# Designing a minibinder against an N-acetylglucosaminidase

The target is an N-acetylglucosaminidase from Thermoactinomycetaceae, possibly a single domain of the enzyme.

Target sequence: MKLSVQDAFSGKIKSIVLTQALNTLEETVSIQEGVNPVKYESGAWVPATSTDILEFCDPALSLEGNQVMQHIKLSSIPDISIEHLNEFLVGKGVLEEAGMIFLVAGMVYHVDPIYLAVHSSLETGNGSSRLARGVVEGYEGYYNMYGIKAWTELNGAIYAKEQGWDSVYKAILGGAEYIGFNYIHAGQDTLYKMRWNPLNPGTHQYATDIAWASKQANKLADIYLEFFSDVGYQWDIPIYK

Starting binder, 66 residues: MDVEELKGILAYFLENHYKDMTPEQREELEEIANMKTSDEEELLEKVVKFFKKHSNLSERIRKRLA

Modelled complex:
Amino acid sequence: MKLSVQDAFSGKIKSIVLTQALNTLEETVSIQEGVNPVKYESGAWVPATSTDILEFCDPALSLEGNQVMQHIKLSSIPDISIEHLNEFLVGKGVLEEAGMIFLVAGMVYHVDPIYLAVHSSLETGNGSSRLARGVVEGYEGYYNMYGIKAWTELNGAIYAKEQGWDSVYKAILGGAEYIGFNYIHAGQDTLYKMRWNPLNPGTHQYATDIAWASKQANKLADIYLEFFSDVGYQWDIPIYK
Amino acid sequence: MDVEELKGILAYFLENHYKDMTPEQREELEEIANMKTSDEEELLEKVVKFFKKHSNLSERIRKRLA
Repeated sequence: MKLSVQDAFSGKIKSIVLTQALNTLEETVSIQEGVNPVKYESGAWVPATSTDILEFCDPALSLEGNQVMQHIKLSSIPDISIEHLNEFLVGKGVLEEAGMIFLVAGMVYHVDPIYLAVHSSLETGNGSSRLARGVVEGYEGYYNMYGIKAWTELNGAIYAKEQGWDSVYKAILGGAEYIGFNYIHAGQDTLYKMRWNPLNPGTHQYATDIAWASKQANKLADIYLEFFSDVGYQWDIPIYK
Repeated sequence: MDVEELKGILAYFLENHYKDMTPEQREELEEIANMKTSDEEELLEKVVKFFKKHSNLSERIRKRLA
């Protein structure tokens, strides 16, 4: 029997905080329409309409099922052990036994170590990618453990070398610093806030894809349900005027 | 994770975050990094305890990043 993410986590809430936007939802959708929103439809990226934007931007539509994952507060450190992180990492290639590295990275850079470990596993094919194994041609011995700047594999390897990430642990630590820098510590510490920035909509947004936060939530949901459903998280729910 | 890899993590922080540490934090971290031990669990405990004790280090790093 498989529980939904919403059902699994409803009894384990550490806290819920609210992010009060300065605009109505309607005003926000109007702002978002003006900043090149796109959707993937029938094999192509096309402009999103205000109706399309509302479908993903309305917080009421992301408070159930897999979509609740948009609202985990990634700047908080849940009560998680090295042993628990390592249980998740079993069989994940170069990530195996890296639970301590993720925990330390999370504590130092104020990023949820569960998110760091899960995100790394997703971005590296469970620790098996050429970037994770440090075998990209011309860049052997340099590691990119979160796919940072990896819109091509080569770009990811170039960035890893520029950063001096010449071991798995350096890449996990340095990548966590990067992940914390641009969004999480700027106050955009949920997937929803990274996409929509409800306190300053239309600015400093991670993606133009209206479904970006929804897609991220779907990627995280099965893993969190399987491995981390017994953990209490802090949640941050956007509220519009 | 073995003892040498744990010490590598500490050396990483001494190399990359030296300026974010107080002199006392630097000294404490160097002591942990130079422990003559083969006991992986003992070293792990000290590493985790150091970073938990010195949460102001992560605050300073966070402010520098912001």

The site is mostly helical. One stretch of the target presents Met100, Val104, Met107, Val108 and Tyr109, with His110 in the adjoining loop; another runs from Tyr169 to His185. The binder meets them with helices 1, 3 and 4.

Every structure and binding outcome here comes from prediction, and nothing has been measured. Each candidate is made by swapping binder residues in the best design so far, called the reference, and is compared with it.

## Y12D + V48I

This pair is predicted to be very harmful, leaving no reliable pose. In the reference, binder Tyr12 rests against target Lys170 and Leu173, while binder Val48 only grazes target Ile82 and Met107. Aspartate trades a broad ring for a short, charged group, a likely cost beside leucine, though V48I may contribute.

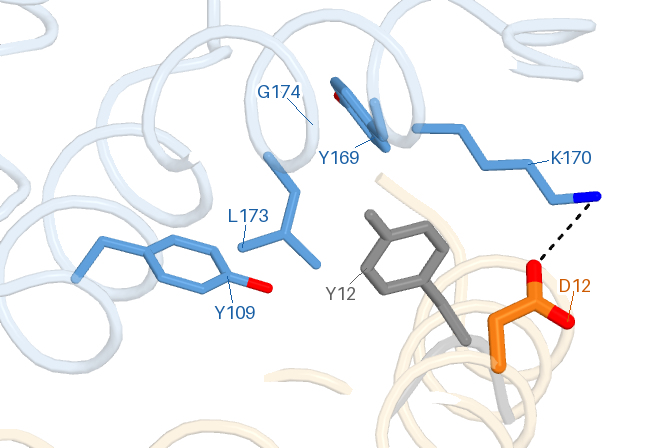
Y12D near target Lys170 and Leu173, with the old side chain gray, the new one orange and target residues blue. Dashes in these pictures mark polar contacts in a single prediction; the description keeps to bonds found in a majority of the models.

## Y12F + H17N

The modelled interface deteriorates sharply, and the binder's placement becomes uncertain. Phenylalanine keeps the ring at position 12 but drops the hydroxyl. Binder His17 packs against and hydrogen-bonds to target Tyr109, which the smaller asparagine may not manage. Either swap could be responsible.

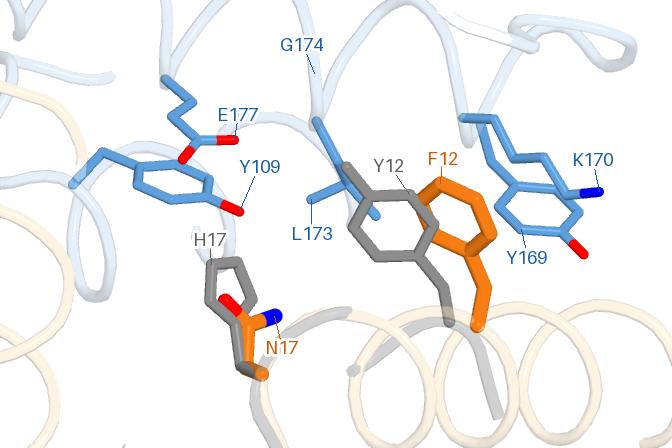
Y12F + H17N overlaid on the reference pose, near target Tyr109, Lys170 and Leu173.

## F51A + L65F

These swaps are predicted to be harmful, and no dependable pose emerges. Binder Phe51 covers target Val104 and Val108, a nonpolar patch that alanine would probably leave bare. Meanwhile, phenylalanine adds bulk where binder Leu65 meets target Glu177 and Phe181.

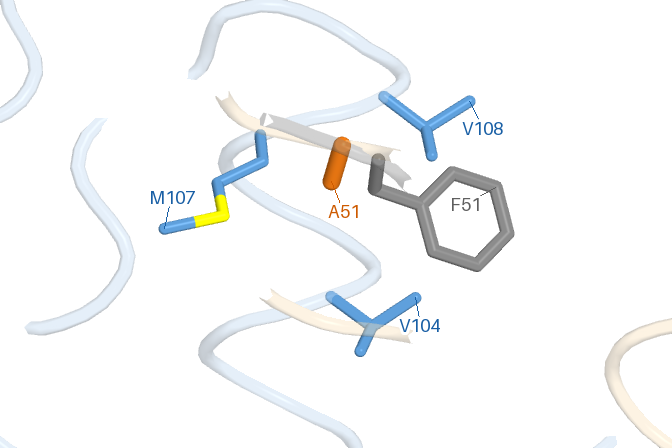
F51A beside target Val104, Met107 and Val108.

## E5S + F13W

Here the modelled interface deteriorates, without a trustworthy pose. Binder Glu5 only brushes target Tyr169, whereas binder Phe13 sits against target Val104, Val108 and Leu173. Tryptophan may be too large for that space, but its effect is not separated from the serine's.

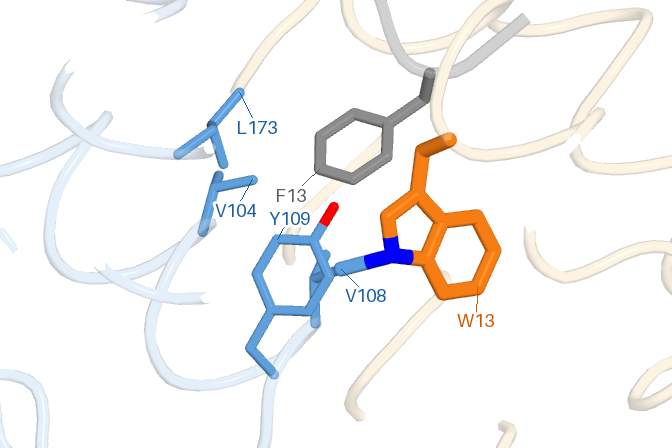
F13W among target Val104, Val108, Tyr109 and Leu173.

## I61V

With this swap the modelled interface improves, and the candidate becomes the reference. Binder residue 61, in helix 4, packs against target Tyr109 both before and after. Valine is one carbon smaller, but the contacts do not explain the gain.

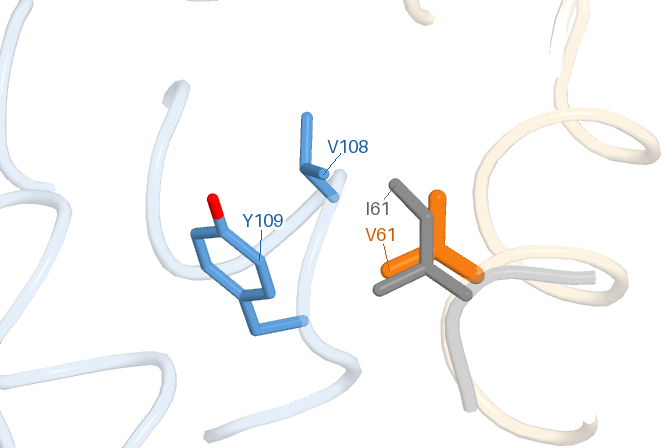
I61V next to target Val108 and Tyr109.

## G8A + H17Y

The combination is predicted to be very harmful, with no settled pose. Alanine adds a methyl group where binder Gly8 skims target Tyr169, and tyrosine puts a larger ring in place of the histidine bonded to target Tyr109. Their effects cannot be told apart.

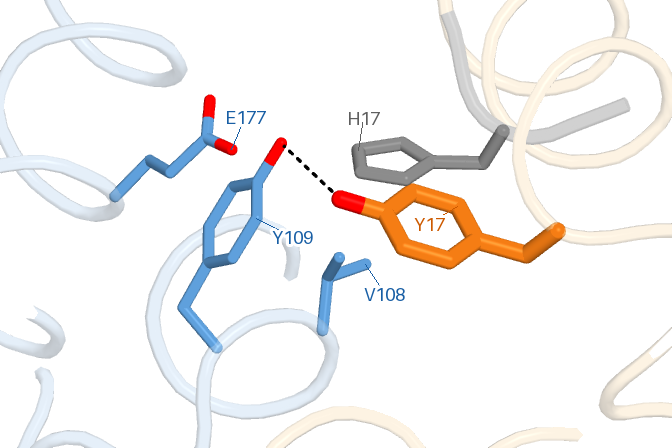
H17Y near target Val108, Tyr109 and Glu177.

## F13Y + V61I

The modelled interface deteriorates badly, and the pose is unreliable. Binder Phe13 touches target Val104, Val108, Tyr109 and Leu173, largely nonpolar surroundings where an added hydroxyl may lack a partner. V61I also undoes the earlier gain, so tyrosine cannot take all the blame.

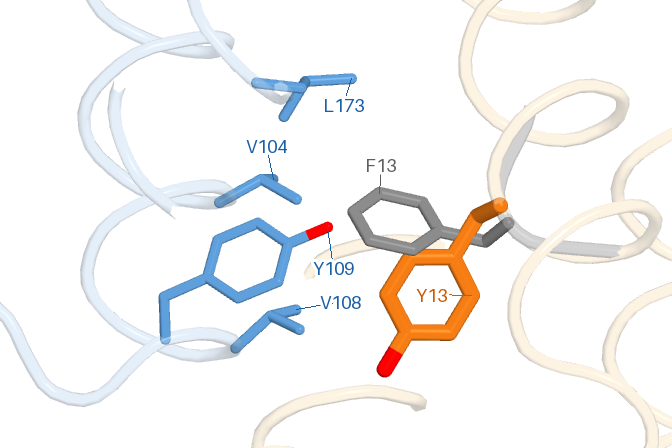
F13Y overlaid on the reference pose, among target Val104, Val108, Tyr109 and Leu173.

## F51L + L65I

Together these are predicted to be very harmful, again leaving the pose uncertain. Both keep nonpolar character, so shape may matter. Leucine lacks the flat ring that binder Phe51 lays over target Val104, Met107 and Val108. Isoleucine branches nearer the backbone than binder Leu65, which meets target Glu177 and Phe181.

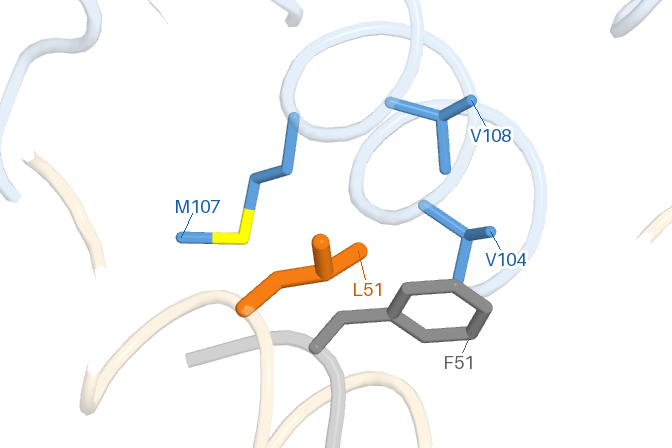
F51L facing target Val104, Met107 and Val108.

## H17Y + R62N

The modelled interface deteriorates steeply, and no credible pose remains. Besides changing the binder's partner for target Tyr109, this candidate shortens binder Arg62, which lies along target His110 and His185. Asparagine may not span that distance, although neither swap is tested alone.

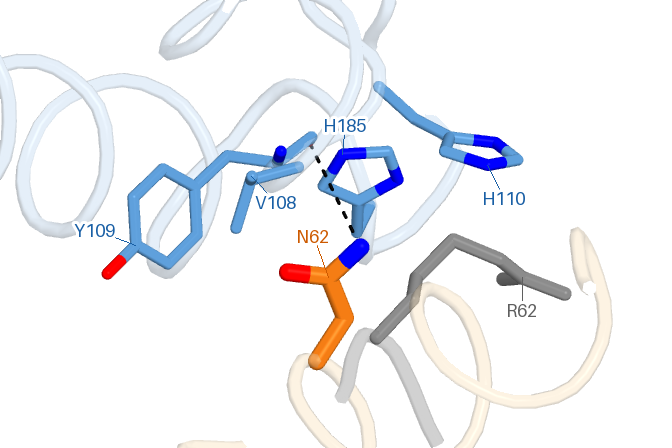
R62N near target His110 and His185.

## Y12M + S58L

This candidate's swaps are predicted to be very harmful, and it cannot be placed reliably. Flexible methionine replaces the ring against target Lys170 and Leu173. In the reference, binder Ser58 hydrogen-bonds to target His110 and the backbone of target Met107. Leucine's side chain cannot make such bonds and needs more room.

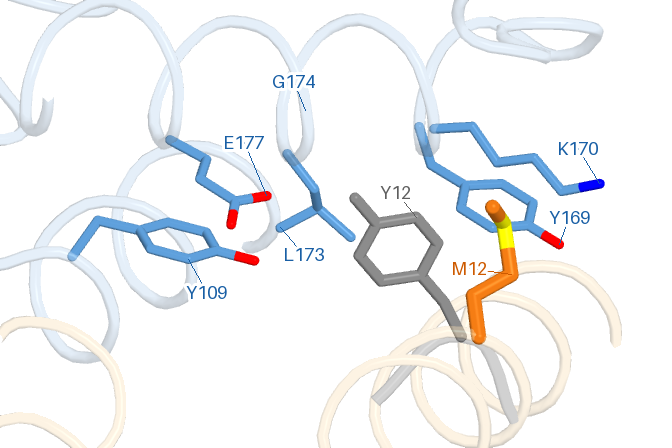
Y12M overlaid on the reference pose, beside target Lys170 and Leu173.

## G8A + Y12D

A large deterioration of the modelled interface follows, with no firm pose. Alanine again fills out the binder near target Tyr169, and aspartate again removes the ring from target Lys170 and Leu173. Both have appeared in poor candidates, so either may be at fault.

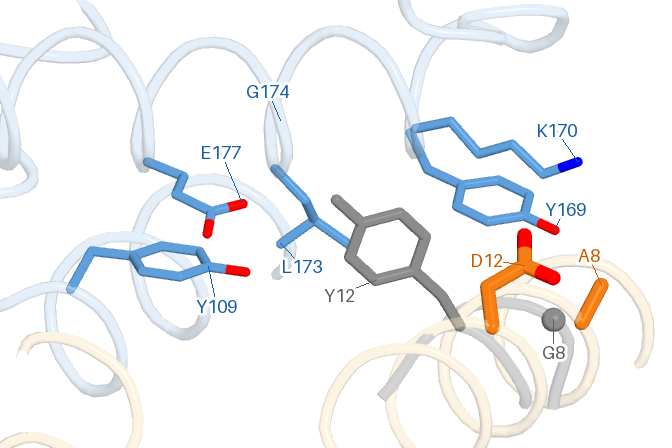
G8A + Y12D overlaid on the reference pose, near target Tyr169, Lys170 and Leu173.

## N16K + L29A

The modelled interface improves greatly, making this the new reference. Binder Asn16 has no steady contact, but the longer, positively charged Lys16 forms a salt bridge with target Glu177. Binder residue 29, in helix 2, makes no lasting contact in either form.

Elsewhere, binder Ser58 gains a hydrogen bond to the backbone of target Val108, and binder Leu44 loses touch with target Ile82. The salt bridge is the likeliest explanation, though L29A could act through the binder's fold.

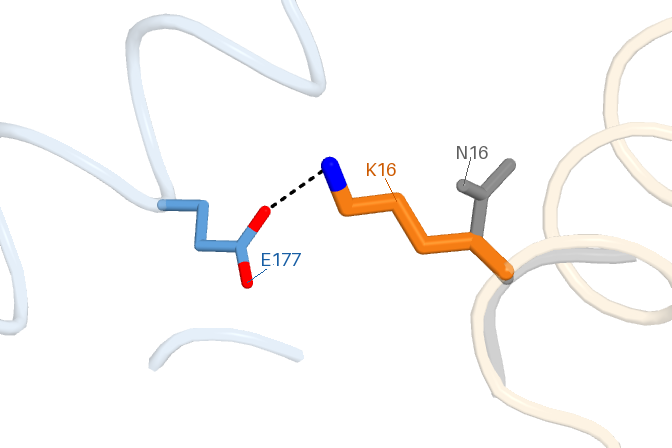
N16K with target Glu177.

## V47S

On its own, this swap is predicted to be very harmful. Binder Val47, in helix 3, packs against target Met100, which the small, polar serine hardly reaches.

Helix 1 is affected too: binder Ile9 loses target Met100, and binder Phe13 loses target Val104 and Tyr109. New contacts from binder Tyr12 to target Tyr169 and binder Leu44 to target Ile82 do not compensate. Valine seems to support a wider nonpolar cluster.

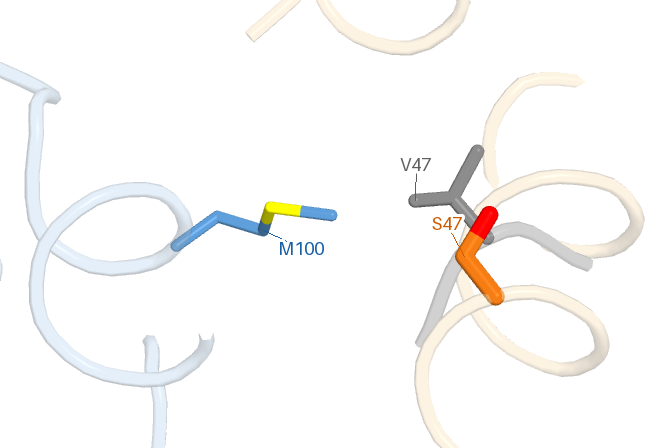
V47S beside target Met100.

## H17Y + A66F

This pair is predicted to be helpful and is carried into the reference. Binder Tyr17 keeps histidine's hydrogen bond and packing with target Tyr109. At the binder's C-terminus, Ala66 has no steady contact, whereas Phe66 lies against target Gly180, Phe181 and His185.

Target Tyr109 exchanges binder Phe13 and Val61 for Arg62 and Leu65, and binder Arg62 leaves target His185. The added phenylalanine surface plausibly drives the gain, but is not isolated. H17Y also featured in two poor candidates, so its partners or the surrounding sequence seem to matter.

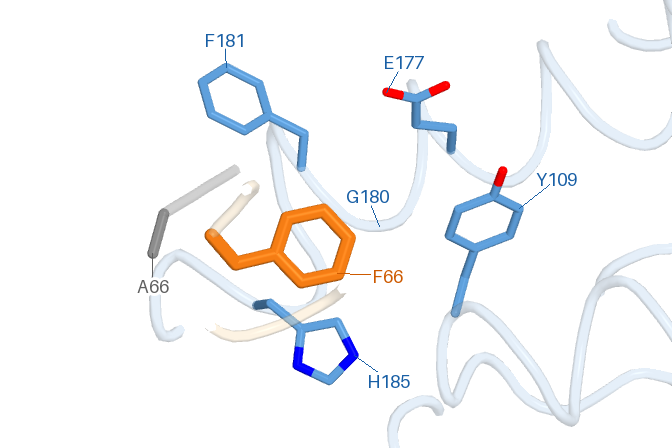
A66F by target Gly180, Phe181 and His185.

## F13I

The modelled interface deteriorates severely with this single swap. Binder Phe13 packs against target Val104, Val108 and Leu173; isoleucine only skims the valines and loses the leucine. Among other shifts, binder Ser58 loses its bond to the target Val108 backbone, and binder Val48 leaves target Met100. Alongside the tryptophan and tyrosine candidates, this suggests that the site needs phenylalanine's particular shape.

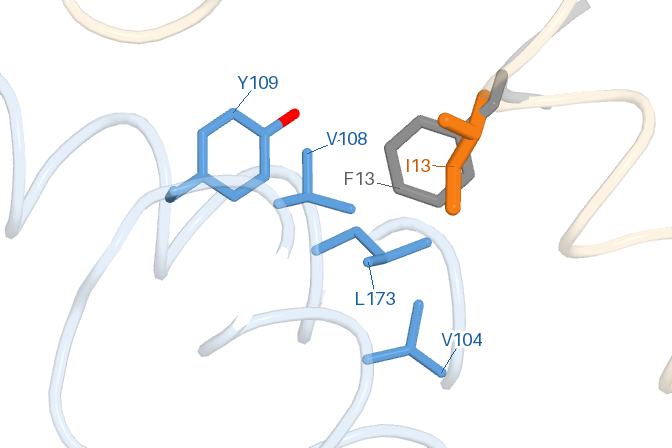
F13I among target Val104, Val108 and Leu173.

## Y12D + E41D

The pair is predicted to be very harmful, with no dependable pose. Binder Glu41 has no steady target contact, and aspartate preserves its charge. Suspicion therefore falls mainly on losing binder Tyr12 from target Lys170 and Leu173, as with the earlier Y12D pairs.

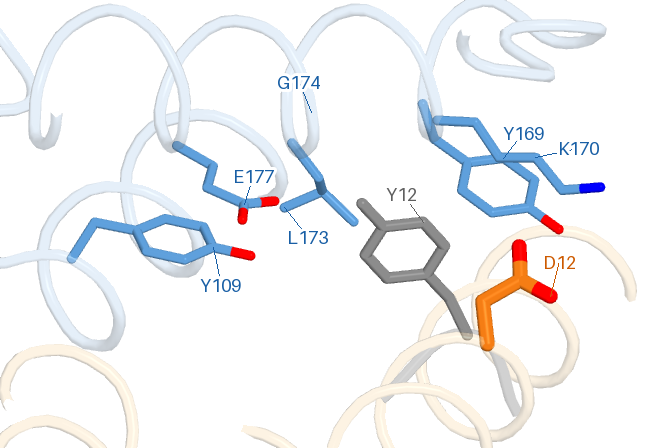
Y12D overlaid on the reference pose, near target Lys170 and Leu173.

## Y17D + L65Y

Here the modelled interface deteriorates substantially. Binder Asp17 scarcely touches target Tyr109, losing the former ring's packing and hydrogen bond. Binder Tyr65 gains a hydrogen bond to target Glu177 and packing with Phe181, but gives up leucine's contact with target Tyr109.

Binder Arg62 also leaves target Tyr109, and binder Phe66 leaves target Gly180. Although binder Phe13 regains target Tyr109, the losses around that ring probably outweigh the new bond.

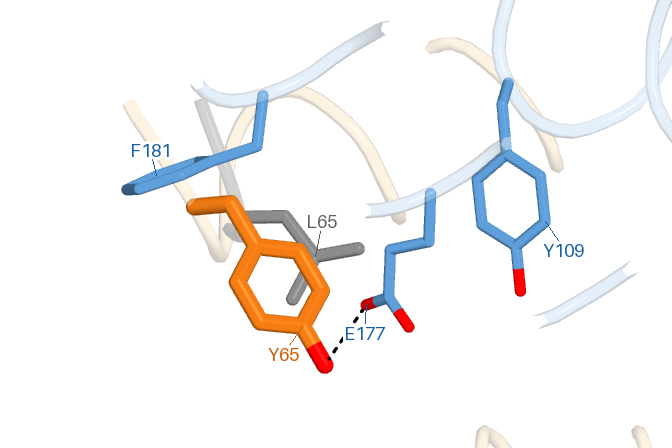
L65Y near target Tyr109, Glu177 and Phe181.

## The final design

The best design carries N16K + H17Y + L29A + I61V + A66F. Its interface is confidently modelled and predicted to be far better than the starting one.

Final sequence: MDVEELKGILAYFLEKYYKDMTPEQREEAEEIANMKTSDEEELLEKVVKFFKKHSNLSERVRKRLF

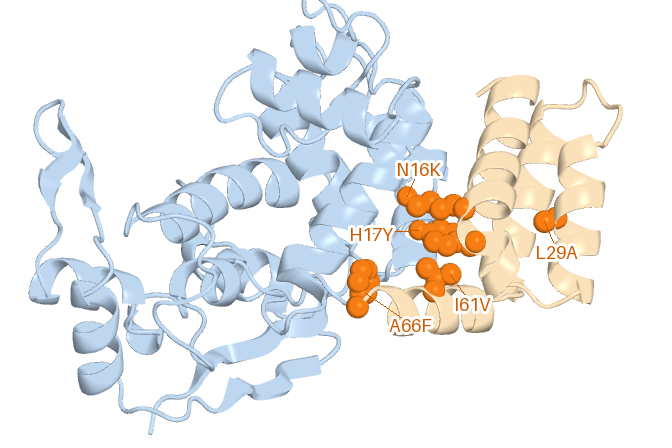
The final complex, with the target pale blue, the binder pale orange and side chains that differ from the start as orange spheres.

## What this target wants

The predictions favor close nonpolar packing at the center: binder Val47 against target Met100, and binder Phe13 against target Val104, Val108 and Leu173. Single swaps support both. Paired swaps more tentatively support binder Phe51 over target Val104, Met107 and Val108, and binder Tyr12 against target Lys170 and Leu173.

Around that center, they favor binder Lys16 opposite target Glu177, a hydrogen-bonding ring at position 17 for target Tyr109, and binder Phe66 by target Phe181 and His185. In helix 4, the preferred design has small, polar Ser58 bonding to the target backbone, valine at 61, and Arg62 and Leu65 against target Tyr109.

The predictions argue against serine at 47, reshaping Phe13 or Phe51, and aspartate in place of the rings at 12 and 17. Even a swap that stays nonpolar can be costly in these models if it no longer fills the same space.